User: The target is an NAD(P)-binding domain-containing protein from Pseudomonadota.

Target sequence: MSQHDQQSLQVGVSGLGAMGMGTATVLLQHGFNVTGCDISVDARDAFVAAGGKSVATPAELAHCHIVLVVVVNGLQVEQVLFGEQGVAKRLRSGGVIISCATVSPAFAAEMEAQAADMDLLYLDAPISGGAIKAAAGQLSIMAAGS

Starting minibinder: MSEREKLYLAAFEIILIAKLGQMKKSKKGKGVGRFPELIKKELEELIKSTDDPEIKEFYERMLKIVEDFLKNQ

Predicted starting complex, target first:
């Protein structure tokens, strides 16, 4: 991703507990535009002090192209995405959700299906050479199917 | 490359940055250098075997992220 593309990219991080705060801060250090989301005023203030932007509700991440969901369980994932203040119905078509919670395969499939109904891509934070190759293979299929 | 395809690949770059950043906080342990070195080798193999220049560029960007991490340990 070029410097110009990176500077126009808007990244959301929903959940600013220890893991989410660390993730959001690392992304800031790499030069991304990051908006952090947490109900806790202290968490939001800490992230602003680190140089980021912060909002109180997932709905306020609607401007983001990519949203990382850094929460503890599937109920929280579902609430962040599809609750009353959920972000999924407010993201632009083609937006990407990255889920960092540990959930069952069946739950992940349900979240992926609901996101797809809104024309969103749901990624369950994979990291291996196999996952990277699969992503590249998925891209080739998408290009051919267009 | 479409805007969707660019965004999809950017998401993987972000996931890698996030995972490597978390490993830096998890000090010590003998496994610290293993995962980044393993992913580096896998990316090098993927670059050699890829004919599509846009996919190759994606692998090269991922490789640079890992190499920068290893250099700054």
């Amino acid at each position: 991703m070029s410097q110009h593309d990176q500077q126009s990219l808007q990244v959301g991080v929903s959940g600013l507990g220890a893991m989410g705060m660390g993730t959001a801060t690392v992304l800031l250090q790499h030069g991304f535009n990051v908006t952090g989301c947490d109900i806790s005023v202290d968490a939001r203030d800490a992230f602003v002090a680190a140089g980021g932007k912060s909002v109180a509700t997932p709905a306020e991440l609607a401007h983001c192209h990519i949203v990382l969901v850094v929460v503890v369980n599937g109920l929280q994932v579902e609430q962040v995405l599809f609750g009353e203040q959920g972000v999924a119905k407010r993201l632009r078509s083609g937006g990407v959700i990255i889920s960092c919670a540990t959930v069952s395969p069946a739950f992940a499939a349900e979240m992926e299906a609901q996101a797809a109904d809104m024309d969103l891509l749901y990624l369950d934070a994979p990291i291996s050479g196999g996952a990277i190759k699969a992503a590249a293979g998925q891209l080739s299929i998408m290009a051919a199917g267009s | 490359m479409s805007e969707r395809e660019k965004l999809y690949l950017a998401a993987f770059e972000i996931i890698l940055i996030a995972k490597l950043g978390q490993m830096k906080k998890s000090k010590k342990g003998k496994g610290v250098g293993r995962f980044p070195e393993l992913i580096k080798k896998e990316l090098e193999e993927l670059i050699k075997s890829t004919d599509d220049p846009e996919i190759k560029e994606f692998y090269e960007r991922m490789l640079k992220i890992v190499e920068d991490f290893l250099k700054n340990q």

Expert: All structures and binding effects discussed here are computed rather than measured.

User: The first round is E5F/I17N. Binder Glu5 touches target Leu139 and Met142 and hydrogen-bonds to the Ala143 backbone; binder Ile17 lies against target Leu27, His30 and Phe32. Could these first-helix changes cost the binder some grip?

Expert: Yes, the predicted grip loosens greatly. Phe5 keeps its neighbours but loses the hydrogen bond. Asn17 hydrogen-bonds to target His30 but leaves Leu27 and Phe32. A polar amide probably suits that greasy patch poorly, though either change could be responsible. The starting design remains the parent.

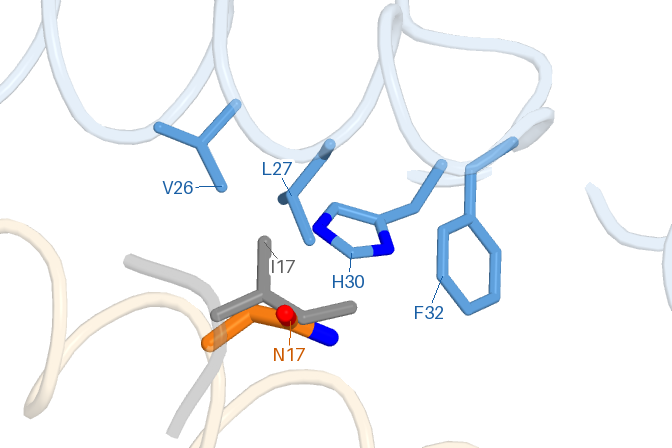
I17N beside target Leu27, His30 and Phe32, with the old side chain gray, the new one orange and target residues blue. Only one of the repeated predictions is pictured each time, with dashes for its possible hydrogen bonds; only those that persist from model to model count as bonds in the text.

User: Binder Leu7 rests on target His65 and Ile66, and binder Tyr59, in the third helix, on target Ile132 and Ala136. Does L7A/Y59L impair binding?

Expert: Yes, predicted binding is impaired. Ala7 only grazes target Ile66 and Val96, and Leu59 hardly reaches target Ile132. Both side chains shrink, so lost hydrophobic contact is a likely cause.

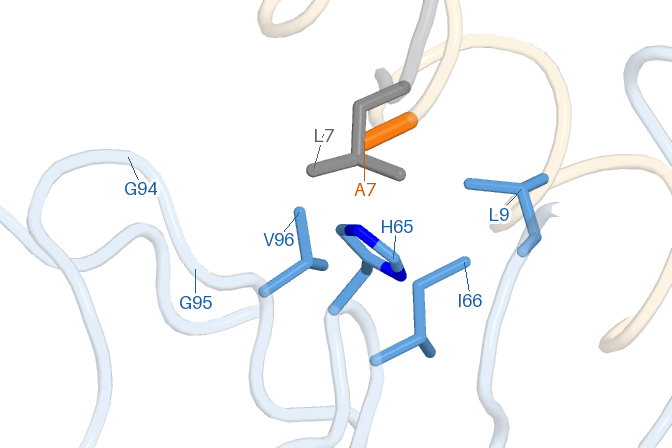
L7A near target His65, Ile66 and Val96.

User: Binder Ile14 nestles among target Val11, Leu27, Phe32 and Leu68, while binder Lys19 touches target Ile127. How does I14L/K19R fare against the parent?

Expert: It is predicted to fare worse. Leu14 loses target Leu68, and Arg19 trades target Ile127 for a hydrogen bond to the Ala125 backbone. Leucine branches differently from isoleucine and may fit the pocket less well, but its effect is not isolated.

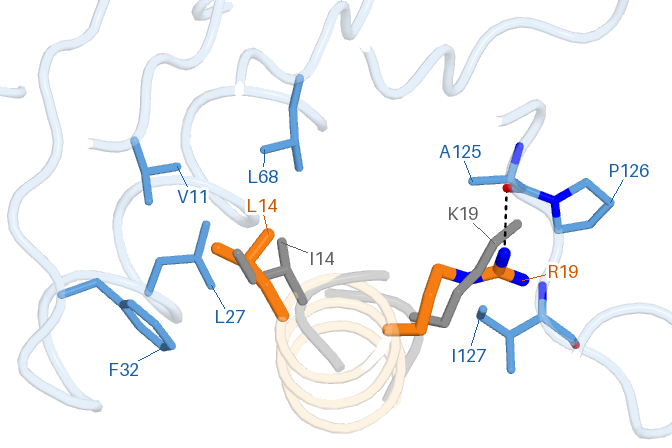
I14L/K19R with target Val11, Leu27, Phe32, Leu68, Ala125 and Ile127.

User: L7I/Y59E revisits binder Leu7, on target His65 and Ile66, and binder Tyr59, on target Ile132 and Ala136. Could it loosen the grip?

Expert: No, the modelled grip stays about as before, and the parent is kept. Ile7 retains both contacts, while Glu59 just brushes target Ala136. Tyrosine thus seems dispensable, which points to Ala7 as the likelier problem in round two.

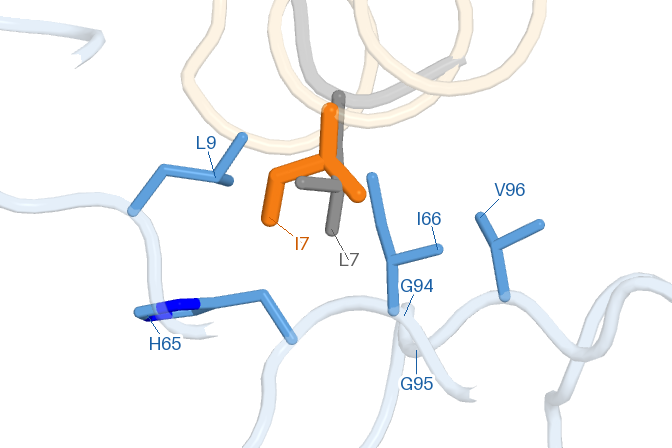
L7I beside target His65 and Ile66.

User: Binder Ile14 fills the target pocket of Val11, Leu27, Phe32 and Leu68; binder Ile39, in the second helix, meets target Ser128 and Ile132. Does I14Y/I39K impair binding?

Expert: Yes, computed binding is severely impaired. The binder cannot be placed reliably, so there are no new contacts to interpret. Tyrosine may be too bulky and polar for the pocket, although Lys39 could also contribute.

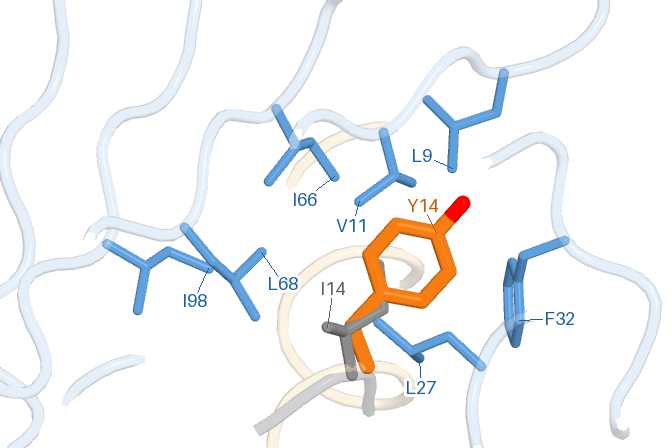
I14Y among target Val11, Leu27, Phe32 and Leu68.

User: Binder Met1 touches target Leu139, and binder Ile14 occupies that same pocket. How does M1I/I14H compare with the parent?

Expert: It fares far worse in the prediction, again without a dependable placement. Burying a polar histidine ring among hydrocarbons is plausibly more costly than altering the chain's first residue.

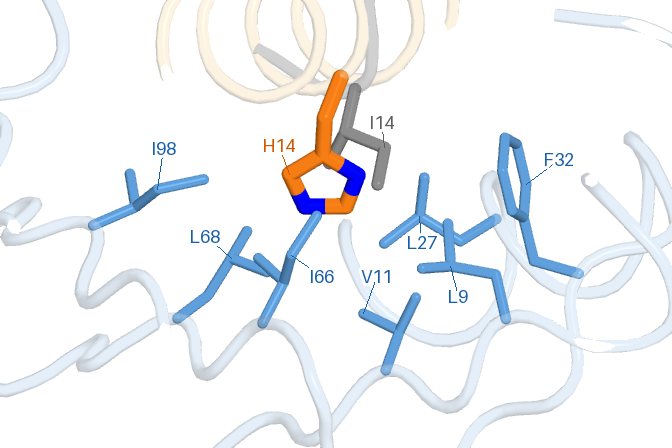
I14H laid onto the parent's pose, among target Val11, Leu27, Phe32 and Leu68.

User: Binder Lys25 grazes target Ala18, and binder Leu46, in the second helix, touches target Lys133. Could K25H/L46F cost some grip?

Expert: No, the expected grip is about the same, and the parent stays. His25 has no lasting contact, while Phe46 reaches target Gly129 as well as Lys133. Losses elsewhere, including binder Leu16 on target Ile127, may offset the ring's extra reach.

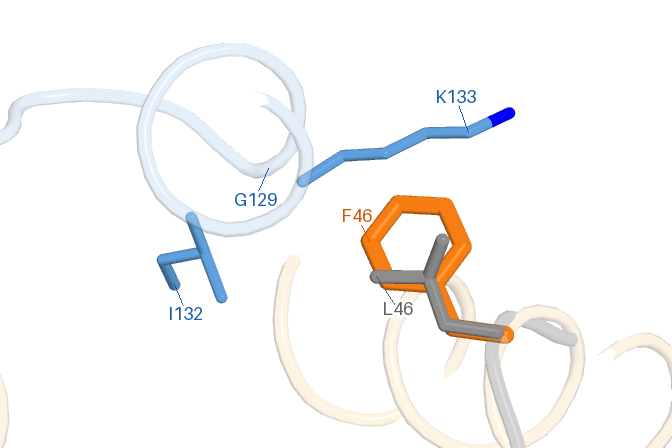
L46F near target Gly129, Ile132 and Lys133.

User: Binder Ile14 contacts target Val11, Leu27, Phe32 and Leu68, and binder Leu16 leans on target Ile127. Does I14F/L16Y impair binding?

Expert: Yes, predicted binding suffers greatly, and no trustworthy arrangement emerges. Phenylalanine is nonpolar, so the pocket may reject rings for their shape as well as any polarity. Tyr16 could share the blame.

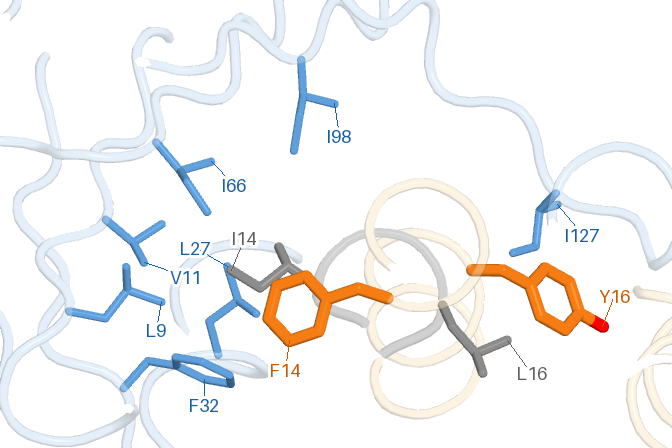
I14F/L16Y laid onto the parent's pose, with target Val11, Leu27, Phe32 and Ile127.

User: In the binder's first helix, Ala10 touches target Met1, and Gln22 touches target Met19. Briefly, how does A10Y/Q22E fare?

Expert: It is predicted to fare better and becomes the parent. Tyr10 keeps target Met1, adds Asp5, Gln6, Leu9 and Phe32, and hydrogen-bonds to the Gln6 backbone. Glu22 still touches target Met19. The ring probably fills space that alanine leaves open, though the pairing prevents crediting it alone.

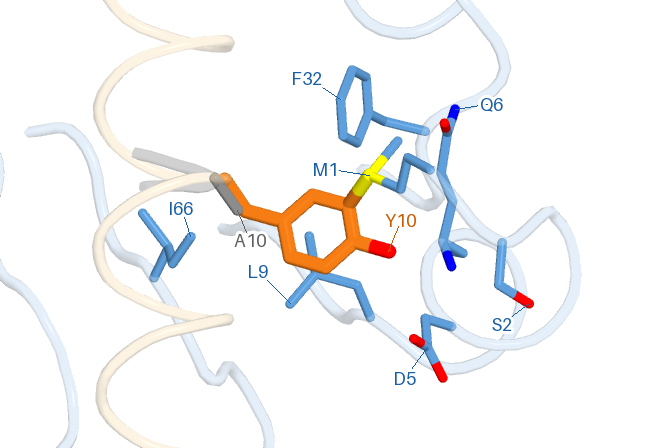
A10Y with target Met1, Asp5, Gln6, Leu9 and Phe32.

User: In this parent, binder Arg4 forms a salt bridge with target Asp119, and binder Leu9 contacts target Leu139. Could R4L/L9A weaken the grip?

Expert: Yes, the computed grip loosens sharply. Leu4 loses the bridge and only skims target Gly94, while Ala9 scarcely reaches target Leu139. Nearby, binder Tyr8 leaves target Leu123, Ala135 and Gln138. Removing a charge pair and hydrophobic bulk together probably unsettles this end of the helix.

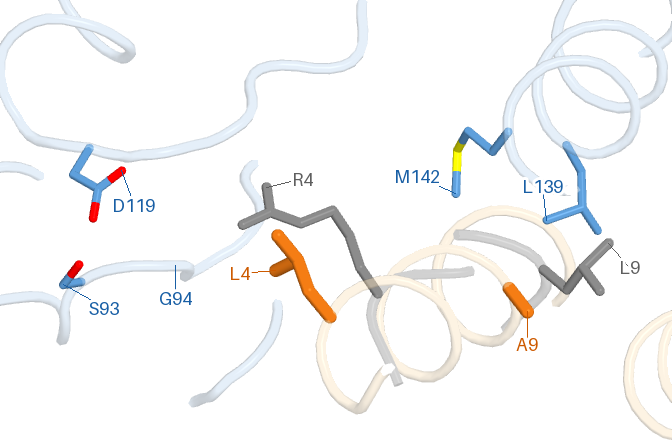
R4L/L9A with target Gly94, Asp119 and Leu139.

User: In the binder's second helix, Glu42 touches target Lys133, while Leu43 has no consistent target partner. Does E42D/L43E impair binding?

Expert: Yes, modelled binding is impaired. Asp42 still touches target Lys133 and Glu43 finds no partner, so their contacts do not explain it. Aspartate's weaker helix preference, or a charge replacing leucine, might disturb the binder's own fold.

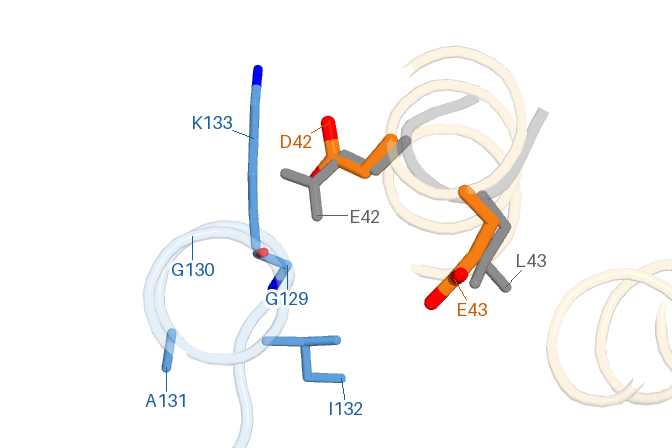
E42D/L43E near target Gly129, Ile132 and Lys133.

User: Binder Lys25 brushes target Ala18 and Gly22, and binder Arg61, in the third helix, meets target Met1. How does K25L/R61H fare?

Expert: It fares worse, by prediction. Leu25 gains target Met19, but His61 makes no stable contact, and binder Glu57 also leaves target Met1. The third helix may lose more than the new leucine supplies.

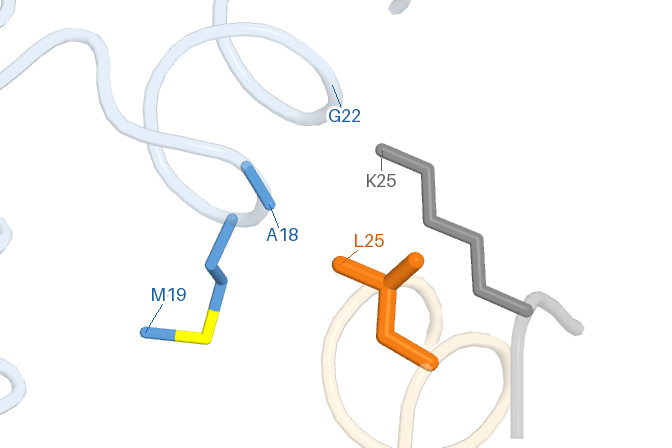
K25L beside target Ala18, Met19 and Gly22.

User: Binder Lys6 forms a salt bridge with target Asp5, and binder Ile39 rests on target Ile132. Could K6R/I39K cost some grip?

Expert: No, the predicted grip tightens, and this becomes the parent. Arg6 keeps the bridge, while Lys39 lies against target Leu139. Binder Phe12 also gains target Leu139, and binder Lys19 hydrogen-bonds to the target Gly129 backbone. This stretch of target may settle more snugly against the binder, though neither change is isolated. The outcome also suggests that Tyr14 is the main trouble in round five.

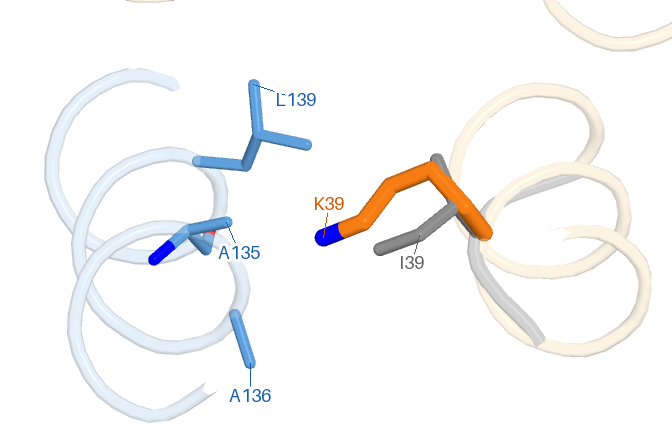
I39K with target Ala135, Ala136 and Leu139, the old binder laid onto the new pose.

User: Binder Lys19 now bonds to the target Gly129 backbone, whereas binder Lys71, in the third helix, has no regular target contact. Does K19Q/K71A impair binding?

Expert: No, predicted binding is left about intact, and the parent stays. Gln19 hydrogen-bonds to the target Pro126 backbone and touches Ile127 and Ile132, which may compensate. Ala71 remains uninvolved.

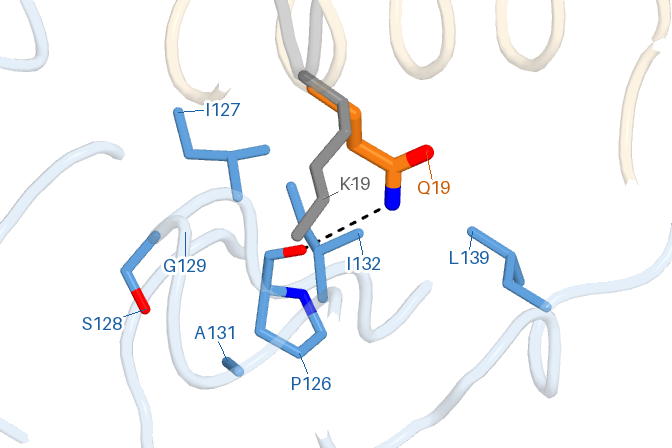
K19Q with target Pro126, Ile127, Gly129 and Ile132.

User: K19Q/K28N again replaces binder Lys19, bonded to target Gly129, along with Lys28, a binder loop residue without a steady partner. How does it fare?

Expert: It is expected to fare about equally and is not carried forward. Gln19 touches target Ile127 and Ile132, this time without a backbone bond, and Asn28 stays unengaged. A hydrogen bond from position 19 therefore seems optional.

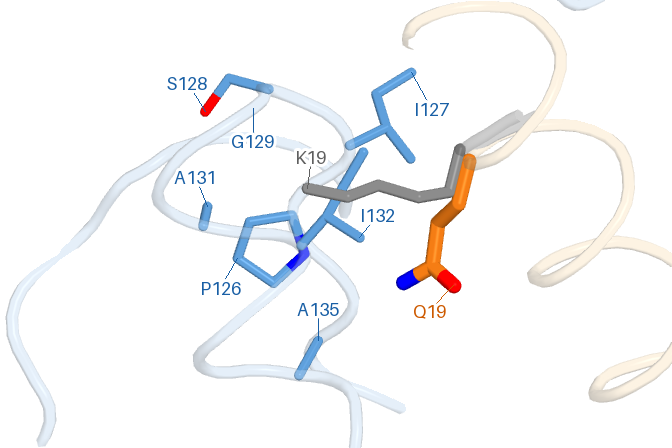
K19Q near target Ile127, Gly129 and Ile132.

User: Binder Leu9 now contacts target Met142, and binder Phe35, in the second helix, contacts target Ile132. Could L9F/F35P loosen the grip?

Expert: Yes, the modelled grip loosens. Phe9 keeps target Met142, but Pro35 loses target Ile132, and binder Lys19 loses its backbone bond. Proline offers less surface and can distort a helix, making it a plausible cause, though Phe9 is not cleared.

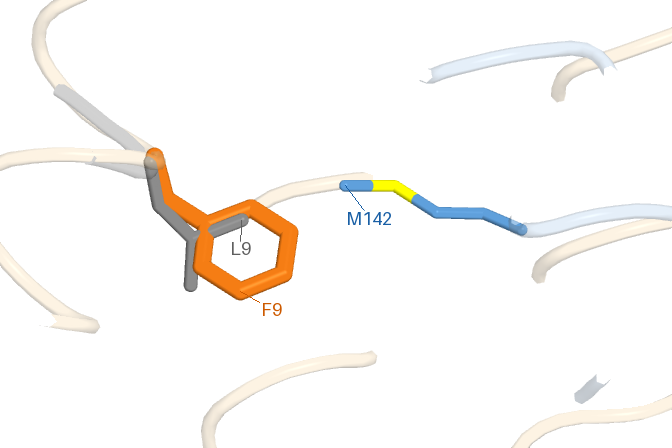
L9F beside target Met142.

User: Binder Arg4 hydrogen-bonds to target Ser93 and pairs with Asp119; binder Phe35 touches target Ile132. Does R4Q/F35M impair binding?

Expert: No, computed binding is essentially intact, and the parent is retained. Gln4 hydrogen-bonds to the target Gly94 backbone, Met35 preserves contact with target Ile132, and binder Tyr8 gains a hydrogen bond to target Gln138. The salt bridge appears replaceable when other polar contacts form.

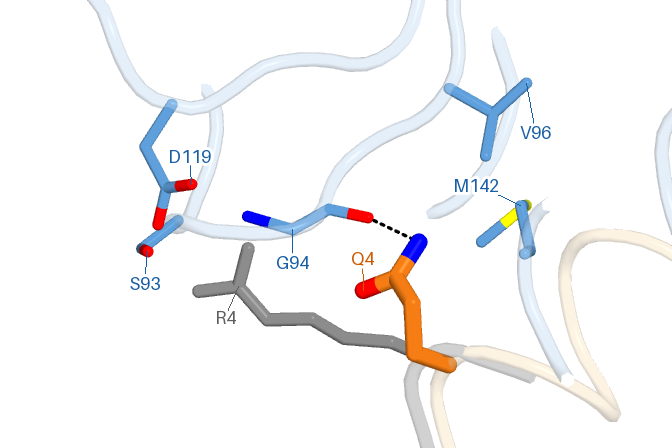
R4Q with target Ser93, Gly94 and Asp119.

User: Binder Leu9 rests on target Met142, and binder Lys19 hydrogen-bonds to the target Gly129 backbone. How does L9E/K19A fare against the parent?

Expert: It is predicted to fare far worse. Glu9 has no lasting target contact, and Ala19 touches target Ala131 in place of the hydrogen bond. A carboxylate is probably a poor neighbour for nonpolar methionine. Alanine also lacks the reach of lysine or glutamine, so both changes may contribute.

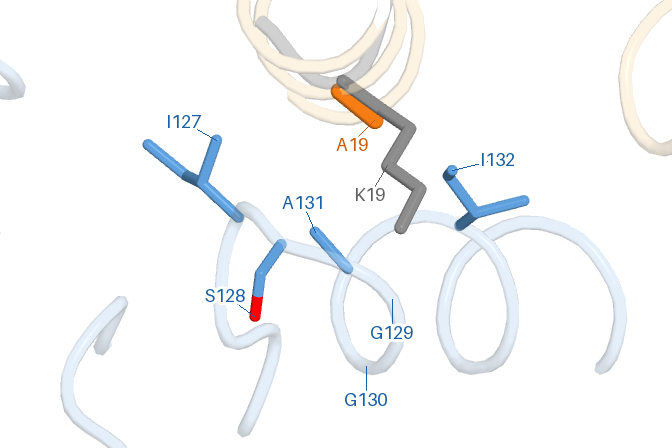
K19A near target Ile127, Gly129, Ala131 and Ile132.

User: Binder Arg6 pairs with target Asp5, and binder Arg61 hydrogen-bonds to target Ser2. Could R6K/R61I cost some grip?

Expert: No, the predicted grip stays about as before, and the parent is kept. The binder shifts, with Lys6 hydrogen-bonding to target Gln3 and Ile61 touching target His4. The target's N-terminal segment seems to offer alternative partners, so neither arginine looks essential.

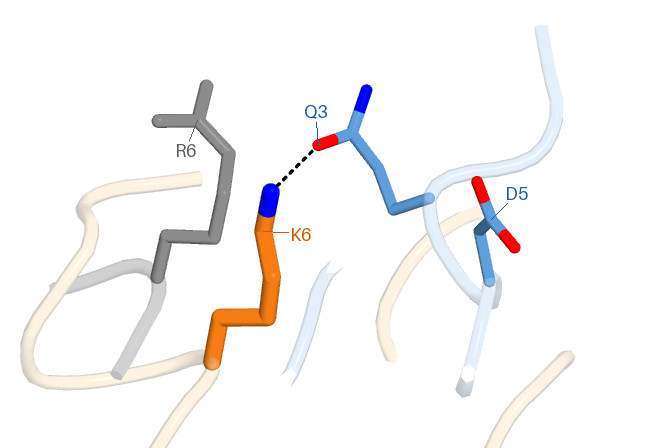
R6K with target Gln3 and Asp5.

User: Which design is best overall, and what does this target want?

Expert: The best predicted design comes from round thirteen and carries K6R/A10Y/Q22E/I39K. It is expected to bind better than the starting design, and its interface is modelled with confidence.

Final sequence: MSERERLYLYAFEIILIAKLGEMKKSKKGKGVGRFPELKKKELEELIKSTDDPEIKEFYERMLKIVEDFLKNQ

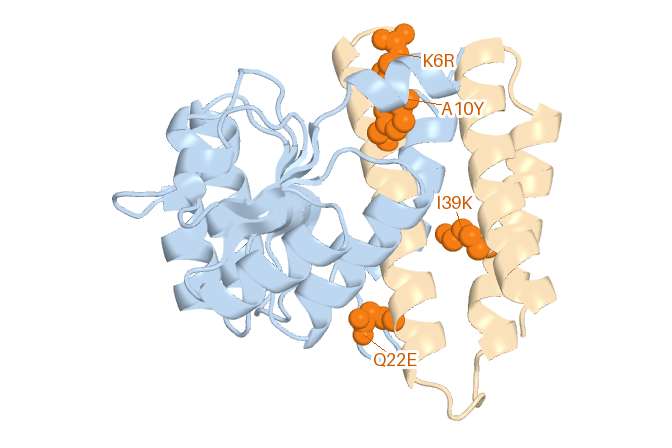
The whole final complex, with the target pale blue, the binder pale orange and the side chains of K6R/A10Y/Q22E/I39K as orange spheres.

The predictions favor a largely hydrophobic interface carried by the binder's first helix. They prefer isoleucine at binder position 14, in the pocket of target Val11, Leu27, Phe32 and Leu68, with nonpolar binder Ile17 alongside. They also favor leucine or isoleucine at position 7 against target His65 and Ile66, leucine at 9 against target Met142, and tyrosine at 10, spanning the target's N-terminal segment and Phe32. Binder Tyr8, Phe12 and Ile15 add further packing, although no round changes them.

Around that core, the predictions accept long polar side chains on the binder: arginine or glutamine at 4, arginine or lysine at 6, lysine or glutamine at 19, and lysine at 39. Position 35 takes phenylalanine or methionine against target Ile132.

They disfavor rings at binder position 14, asparagine at 17, alanine at 7 or 9, glutamate at 9 or 43, and proline at 35. Because the changes all come in pairs, each of these preferences remains an inference.